The starting design is a 123-residue nanobody that lays its CDR2 and CDR3 loops and part of its framework across strands and loops of the target, a CHC2 zinc finger domain-containing protein from Helicobacter pylori. Every structure and binding verdict here comes from computation rather than experiment.

Target: MIINFEGLKNIVSVVDVVEKYLDLHKCGANLKACCPFHDERSASFFISQEKNLFKCFGCGVSGDAFKFLQEFKKISFTEAIQEIASMYNYPLEYDNNEEKQEKKG

Starting nanobody: QVQLQESGGGLVQAGGSLRLSCTASGRLFSDTIMGWFRQAPGKDREFVAAIFWIDGSADNAGSVKGRFTISRDNAKNTVYLQMNSLKPEDTAVYYCAADDFSSYDGGNLEAYWGQGTQVTVSS

The two are predicted to dock like this:
């Protein structure tokens, strides 16, 4: 089990993660894009910068940066943590039953 | 709690126009998104248009772009869907929906839905 996830969660920006994949546009103090989770080419995908969360109005998928990667890349929560940790050069720590590993960023 | 009431549906000839209205009772917050969905018989509900309450920025599904326009009236807590150049394939029950993102905490968030209004476009 990853034991220092909360530290990573506190520094991760959903905007930083999503903008690697989507073309984001300003919408007031927030951002919008075409939703990647359903076929409709419309700007129904919304990011609240203040809450650091996204939601697609069109299909209902919502969450934080880790959830975005899970849905976008079809990967597990643990895999999303590992990928985002690599993006931030964040060294993950594991409990006594798992050895700690650092991955190249 | 927000309650939504649609109006303006009906029967119209192809090429015609209708304006749907959706009035919210209750408080709308600045990060609320509102919009329209439609469901034809035997099909999944599909997104039609959305408007962000904070700044009125809006967008439409590609299938209705250029024909439908969503707008809002803040004073009346109302969103409108102006539907022009209607086609038989636009026939559906149209639902108003609102998402109050201000209450979202990363867990369970449900949109508020109206009861729907029937739009029938005859050829």
């Amino acid at each position: 089990m990853i034991i220092n996830f909360e530290g990573l969660k506190n520094i991760v920006s959903v905007v930083d993660v999503v903008e690697k994949y989507l073309d984001l546009h300003k919408c007031g103090a927030n951002l919008k894009a075409c939703c990647p989770f359903h076929d409709e080419r419309s700007a129904s995908f919304f990011i609240s910068q203040e809450k650091n969360l996204f939601k697609c109005f069109g299909c209902g998928v919502s969450g934080d940066a880790f959830k975005f990667l899970q849905e976008f890349k079809k990967i597990s929560f643990t895999e999303a943590i590992q990928e985002i940790a690599s993006m931030y050069n964040y060294p993950l720590e594991y409990d006594n039953n798992e050895e700690k590993q650092e991955k190249k960023g | 709690q927000v309650q939504l009431q649609e109006s303006g549906g009906g029967l119209v000839q192809a090429g015609g126009s209708l304006r749907l209205s959706c009035t919210a009772s209750g408080r709308l917050f600045s990060d609320t998104i509102m919009g329209w969905f439609r469901q034809a018989p035997g099909k999944d509900r599909e997104f039609v248009a959305a408007i962000f309450w904070i700044d009125g920025s809006a967008d439409n599904a590609g299938s209705v772009k250029g024909r439908f326009t969503i707008s809002r009236d803040n004073a009346k807590n109302t969103v409108y869907l102006q539907m022009n150049s209607l086609k038989p394939e636009d026939t559906a029950v149209y639902y108003c929906a609102a998402d109050d993102f201000s209450s979202y905490d990363g867990g369970n968030l449900e949109a508020y839905w109206g009861q729907g209004t029937q739009v029938t476009v005859s050829s």

Numbering runs sequentially along each chain, and residues are the binder's unless marked as the target's. Ile33, Phe37, Phe47, Ala50 and Ala97 gather around target Phe57. Asp99 forms a salt bridge with target Lys55, while Phe52 and Phe101 both meet target Phe46. Each round mutates the baseline, the best design so far.

Asp31 has no steady contact, Phe52 touches target Cys27, Lys32 and Phe46, and Asp99 meets target Lys55 and Phe57. Would leucine in place of both Asp31 and Phe52, with asparagine in place of Asp99, give a better binder? No, a far worse one is predicted. No reliable pose emerges. Losing the salt bridge may matter, but no mutation is tested alone.

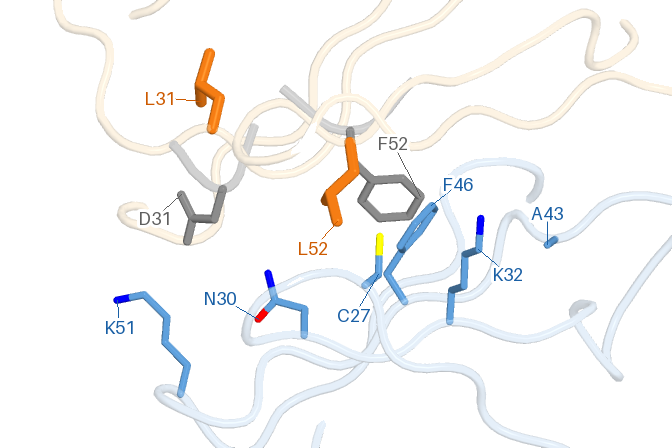
Leucines replace Phe52 and Asp31 near target Phe46 and Lys51, with old side chains gray, new ones orange and target residues blue. Here and below, any dashes link polar atoms that lie close in one sampled model; only those that persist from model to model count as bonds in the text.

Does serine in place of Asp31 alone, a CDR1 residue without a steady partner, compromise recognition? No, predicted recognition improves, and this becomes the baseline. The pose shifts: Ser31 rests on target Lys51, Ser30 hydrogen-bonds to target Glu50, and Phe47 and Ala50 reach target Phe46, though some framework contacts lapse. Removing a negative charge near target Glu50 plausibly lets the loop approach.

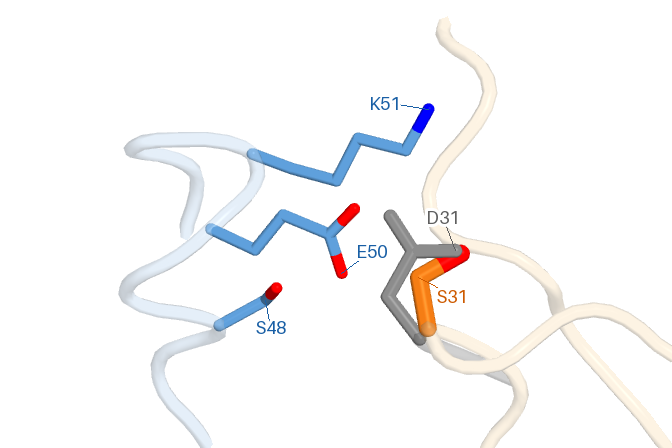
Serine replaces Asp31 near target Glu50 and Lys51, with the old binder laid onto the new pose.

In CDR3, Asp100 grazes target Lys51, and Phe101 lies against target Ser48, Lys51, Leu53, Phe54 and Lys55. Does asparagine in place of Asp100, with leucine in place of Phe101, at least match the baseline? No, it is predicted to fall far short. Without a dependable pose, loss of the broad aromatic contact is only a suspected cause.

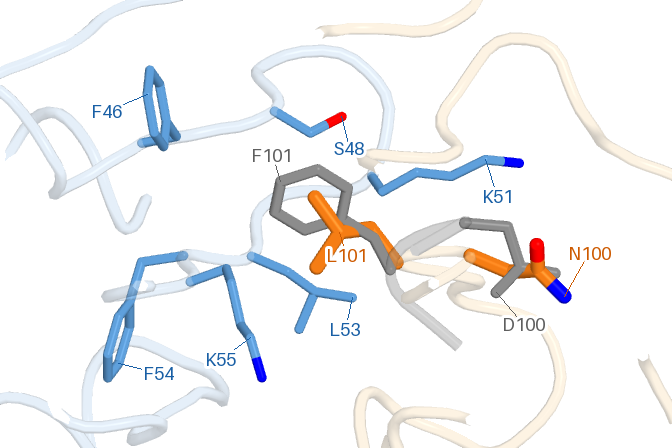
Leucine replaces Phe101 and asparagine replaces Asp100 near target Lys51, Leu53 and Lys55.

Ser30 hydrogen-bonds to target Glu50, and Ser57 in CDR2 to the backbone of target Cys27. Does binding go up, down or stay flat with leucine in place of Ser30 and threonine in place of Ser57? Down, by prediction. Leu30 finds no steady partner, Thr57 touches target Cys27 without bonding, and Phe47 and Phe52 each lose some packing. Any of these losses could contribute.

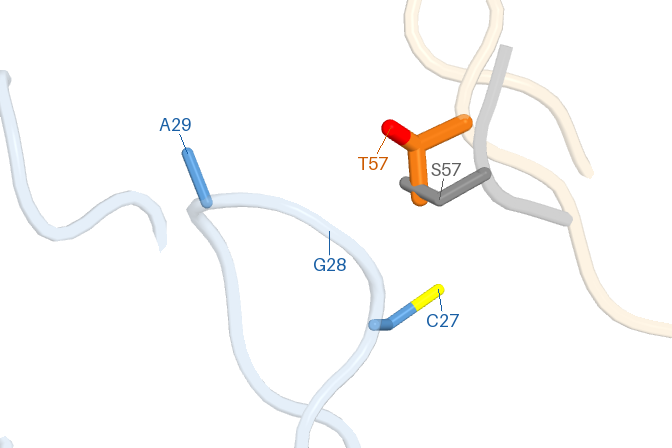
Threonine replaces Ser57 beside target Cys27, Gly28 and Ala29.

Would tyrosine in place of Phe101, the ring lying along target Leu53 to Lys55, give a better binder? No, the computed result is far worse. Tyr101 hydrogen-bonds to the backbone of target Phe46 and Lys55 but leaves target Ser48 and Lys51. In this setting, the new bonds apparently fail to repay the lost packing.

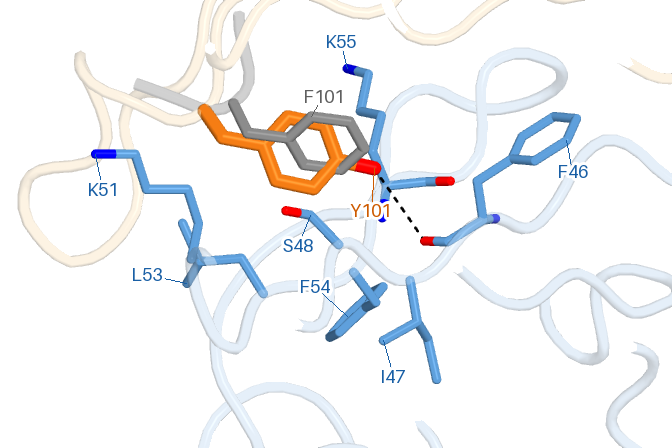
Tyrosine replaces Phe101 among target Phe46, Ser48 and Lys55.

Phe52 now touches target Cys27, Asn30 and Phe46, and Ser57 still bonds to target Cys27. Does tryptophan in place of Phe52, with glycine in place of Ser57, compromise recognition? No, modelled recognition improves, and both are kept. Trp52 retains those contacts and adds target Ile47 and Ser48, Gly57 only brushes the target, and Asp55 meets target Gly28. The larger ring probably covers more surface, though glycine may share the credit.

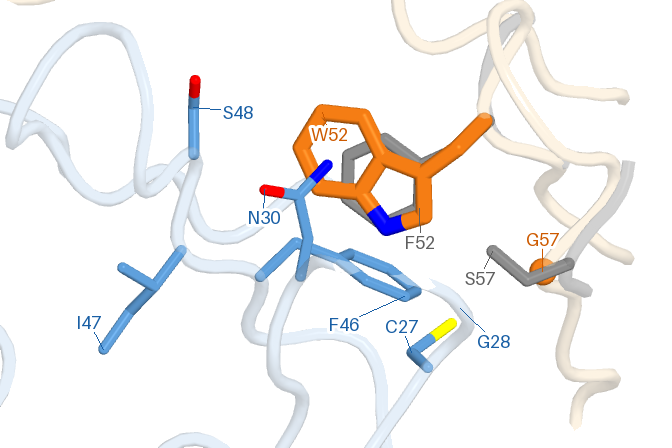
Tryptophan replaces Phe52 and glycine replaces Ser57 near target Cys27, Phe46 and Ile47.

Asp59 forms a salt bridge with target Lys32, Phe101 keeps its patch around target Leu53, and Leu109 touches target Leu53, Lys55 and Ser62. Do threonine in place of Asp59, tyrosine in place of Phe101 and isoleucine in place of Leu109 together meet the baseline? Yes, they are predicted to surpass it, and all carry forward. Thr59 hydrogen-bonds to target Lys32 and touches target Phe46, while Ile109 keeps leucine's packing partners. Tyr101 now makes its backbone bonds without leaving target Ser48 and Lys51. Its value seems to depend on its surroundings, including perhaps the previous round's mutations.

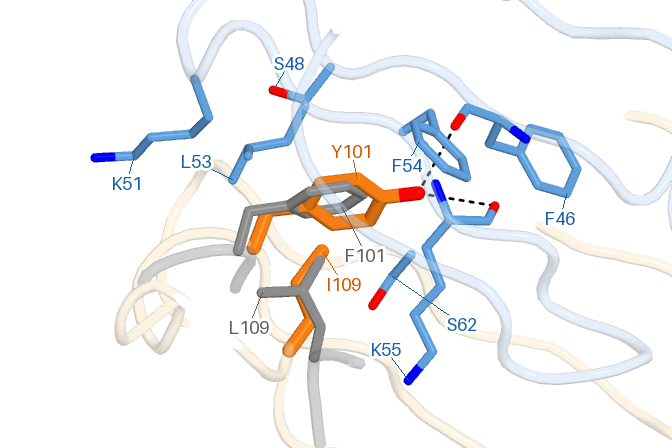
Tyrosine replaces Phe101 and isoleucine replaces Leu109 near target Leu53, Lys55 and Ser62.

Ala111 in CDR3 just reaches target Lys55. Up, down or flat: what does glycine in place of Ala111 do? Predicted binding is about flat, so the baseline stays. Glycine makes the same faint contact, suggesting the methyl group adds little.

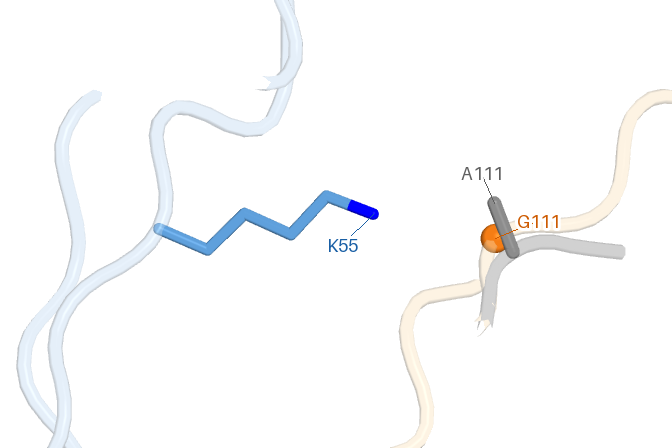
Glycine replaces Ala111 near target Lys55.

Ala50 sits against target Phe46 and Phe57, Asp99 pairs with target Lys55, and Gly107 skims target Ser62. Would isoleucine in place of both Ala50 and Gly107, with glutamate in place of Asp99, improve the binder? No, it is predicted to be far worse. The complex cannot be placed confidently. Every mutation adds bulk, so crowding is a reasonable guess.

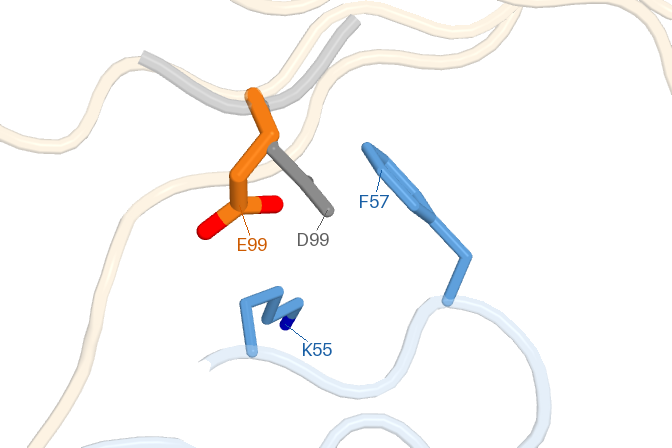
Glutamate replaces Asp99 beside target Lys55 and Phe57.

Tyr101 bonds to the target backbone and covers the patch around target Leu53. Does leucine in place of Tyr101 compromise recognition? Yes, severely in the prediction. Leu101 touches only target Lys55, and Ile109 loses its backbone bond to that residue. With neither ring nor hydroxyl, leucine seems unable to span this patch.

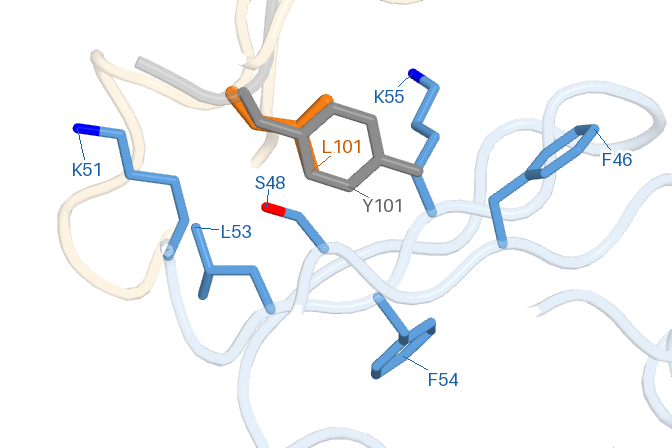
Leucine replaces Tyr101 near target Phe46, Leu53 and Lys55.

Asp55 touches target Gly28 and bonds to the backbone of target Ala29, Ala58 grazes target Cys27 and Lys32, and Ala97 meets target Phe57. Do glutamate in place of Asp55, glycine in place of Ala58 and methionine in place of Ala97 match the baseline? No, predicted binding falls far short. Glu55 loses the backbone bond, and target Lys32 bonds to the backbones of Gly57 and Gly58 instead of Thr59. Met97 stays on target Phe57 while Ala50 leaves it, hinting that longer side chains disturb the fit.

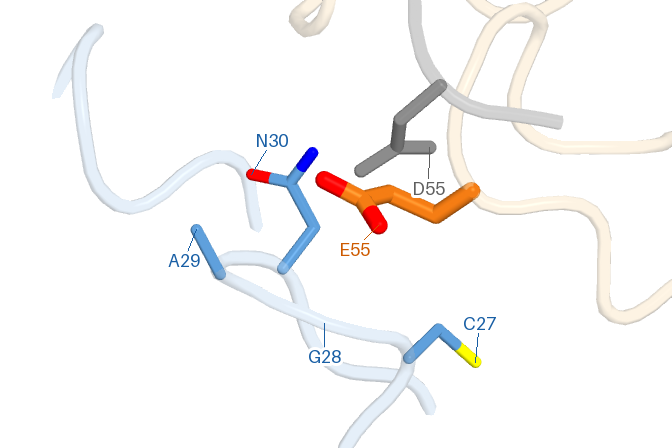
Glutamate replaces Asp55 beside target Cys27, Gly28 and Ala29.

Trp52 reaches target Ile47 and Ser48, Thr59 bonds to target Lys32, and Tyr101 to the target backbone. Which way does binding move with isoleucine in place of Trp52, aspartate in place of Thr59 and phenylalanine in place of Tyr101? Sharply down, as computed. All those interactions disappear, although Phe101 keeps its packing and Asp59 bonds to the backbone of target Ala43. The smaller footprint and missing bonds may both count.

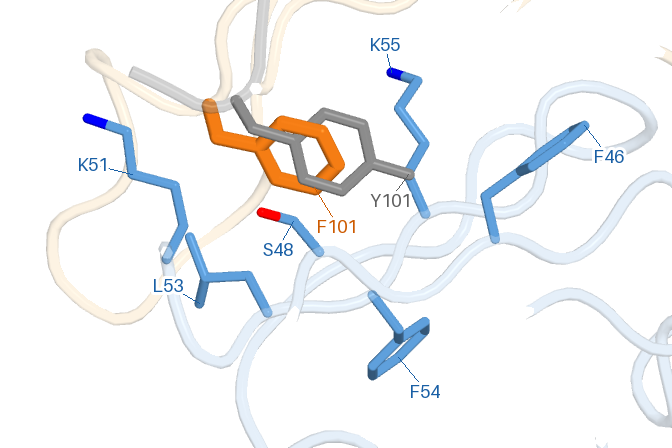
Phenylalanine replaces Tyr101 near target Phe46, Phe54 and Lys55.

Would arginine in place of Ala50, which touches target Phe46 and Phe57, give a better binder? No, a far worse one is expected. No trustworthy pose remains, probably because a long, charged side chain cannot fit where a methyl group meets aromatic rings.

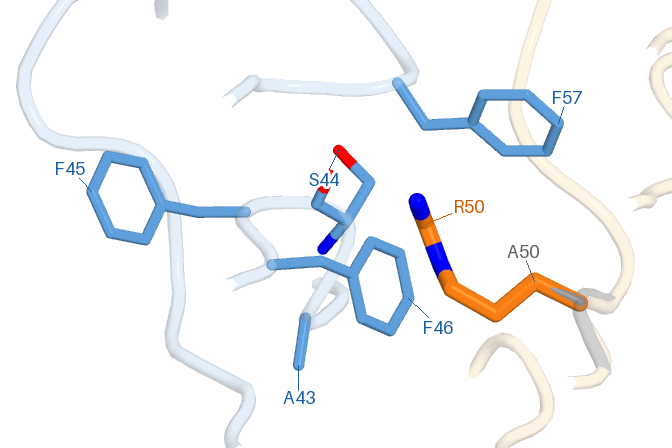
Arginine replaces Ala50 near target Phe46 and Phe57, with the variant laid onto the earlier pose.

Trp52 covers target Phe46 to Ser48, Ala98 grazes target Phe57, and Asp99 pairs with target Lys55. Do phenylalanine in place of Trp52, valine in place of Ala98 and tyrosine in place of Asp99 compromise recognition? Yes, predicted recognition suffers greatly. Phe52 misses target Ile47 and Ser48, Val98 has no steady contact, and Tyr99 packs without a salt bridge. Lost reach and lost charge are both likely contributors.

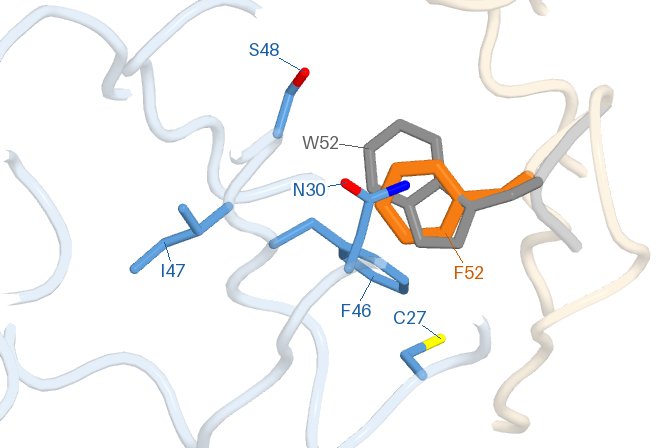
Phenylalanine replaces Trp52 near target Phe46, Ile47 and Ser48.

Tyr101 bonds to target Phe46 and Lys55, Ser102 brushes target Lys51, and Tyr104 rests on target Leu53 and Gly63. Do arginine in place of Tyr101, leucine in place of Ser102 and phenylalanine in place of Tyr104 keep up with the baseline? No, they fall far below it in the prediction. There is no reliable pose to explain why, though losing the ring at 101 fits earlier results.

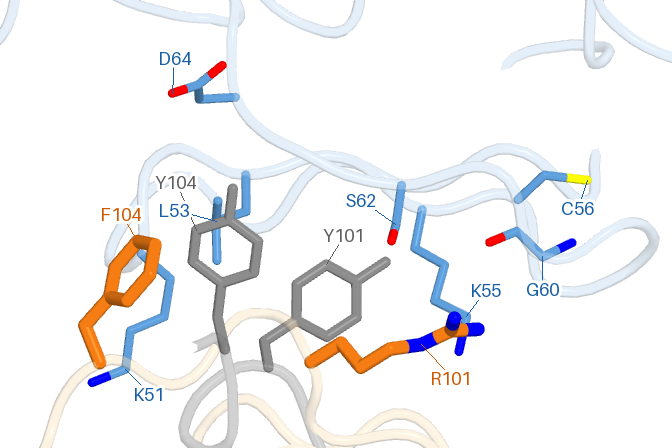
Arginine replaces Tyr101 and phenylalanine replaces Tyr104 near target Leu53 and Lys55, with the variant laid onto the earlier pose.

Ala50 meets target Phe46 and Phe57, Ala58 skims target Cys27 and Lys32, and Ser102 grazes target Lys51. Is binding up, down or flat with isoleucine in place of Ala50, asparagine in place of Ala58 and threonine in place of Ser102? Far down, as modelled. Asn58 and Thr102 remain marginal, while Ile50, Phe47 and Ala97 all lose target Phe57. Bulk at 50 may push that ring away, though this round does not isolate it.

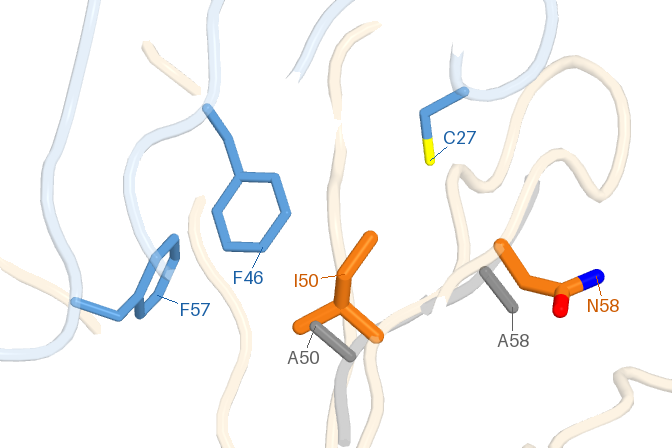
Isoleucine replaces Ala50 and asparagine replaces Ala58 near target Cys27, Phe46 and Phe57.

The best design carries Ser31, Trp52, Gly57, Thr59, Tyr101 and Ile109. Its interface is confidently modelled, and it is predicted to bind far better than the start.

Final nanobody: QVQLQESGGGLVQAGGSLRLSCTASGRLFSSTIMGWFRQAPGKDREFVAAIWWIDGGATNAGSVKGRFTISRDNAKNTVYLQMNSLKPEDTAVYYCAADDYSSYDGGNIEAYWGQGTQVTVSS

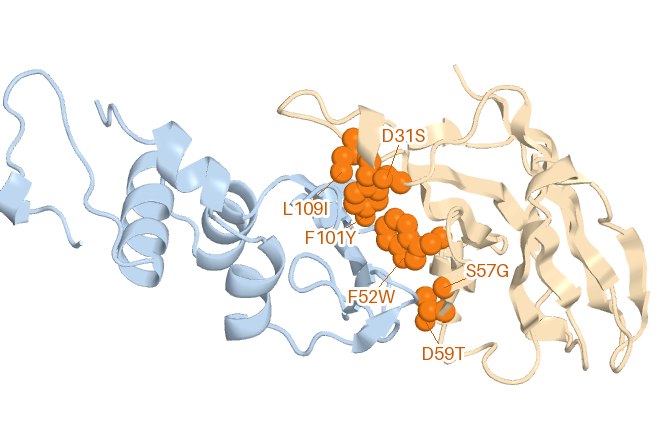
The final complex shows the target in pale blue, the binder in pale orange and the changed side chains as orange spheres.

The predictions favor a hydrophobic cradle for target Phe57, built from Ile33, Phe37 and Phe47 with small alanines at 50 and 97. They favor aspartate at 99 against target Lys55, although its replacements all come with other mutations. Broad aromatics suit the neighboring surface: Trp52 across target Phe46 to Ser48, and Tyr101 along target Leu53 to Lys55, supported by Tyr104 and Ile109. Tyrosine at 101 appears useful only when its hydrogen bonds come without lost packing. Short polar residues suit the edges, with Ser31 by target Glu50, Asp55 by target Ala29 and Thr59 by target Lys32. The predictions argue against aspartate at 31, bulk at 50, a smaller side chain at 52 and a nonaromatic residue at 101.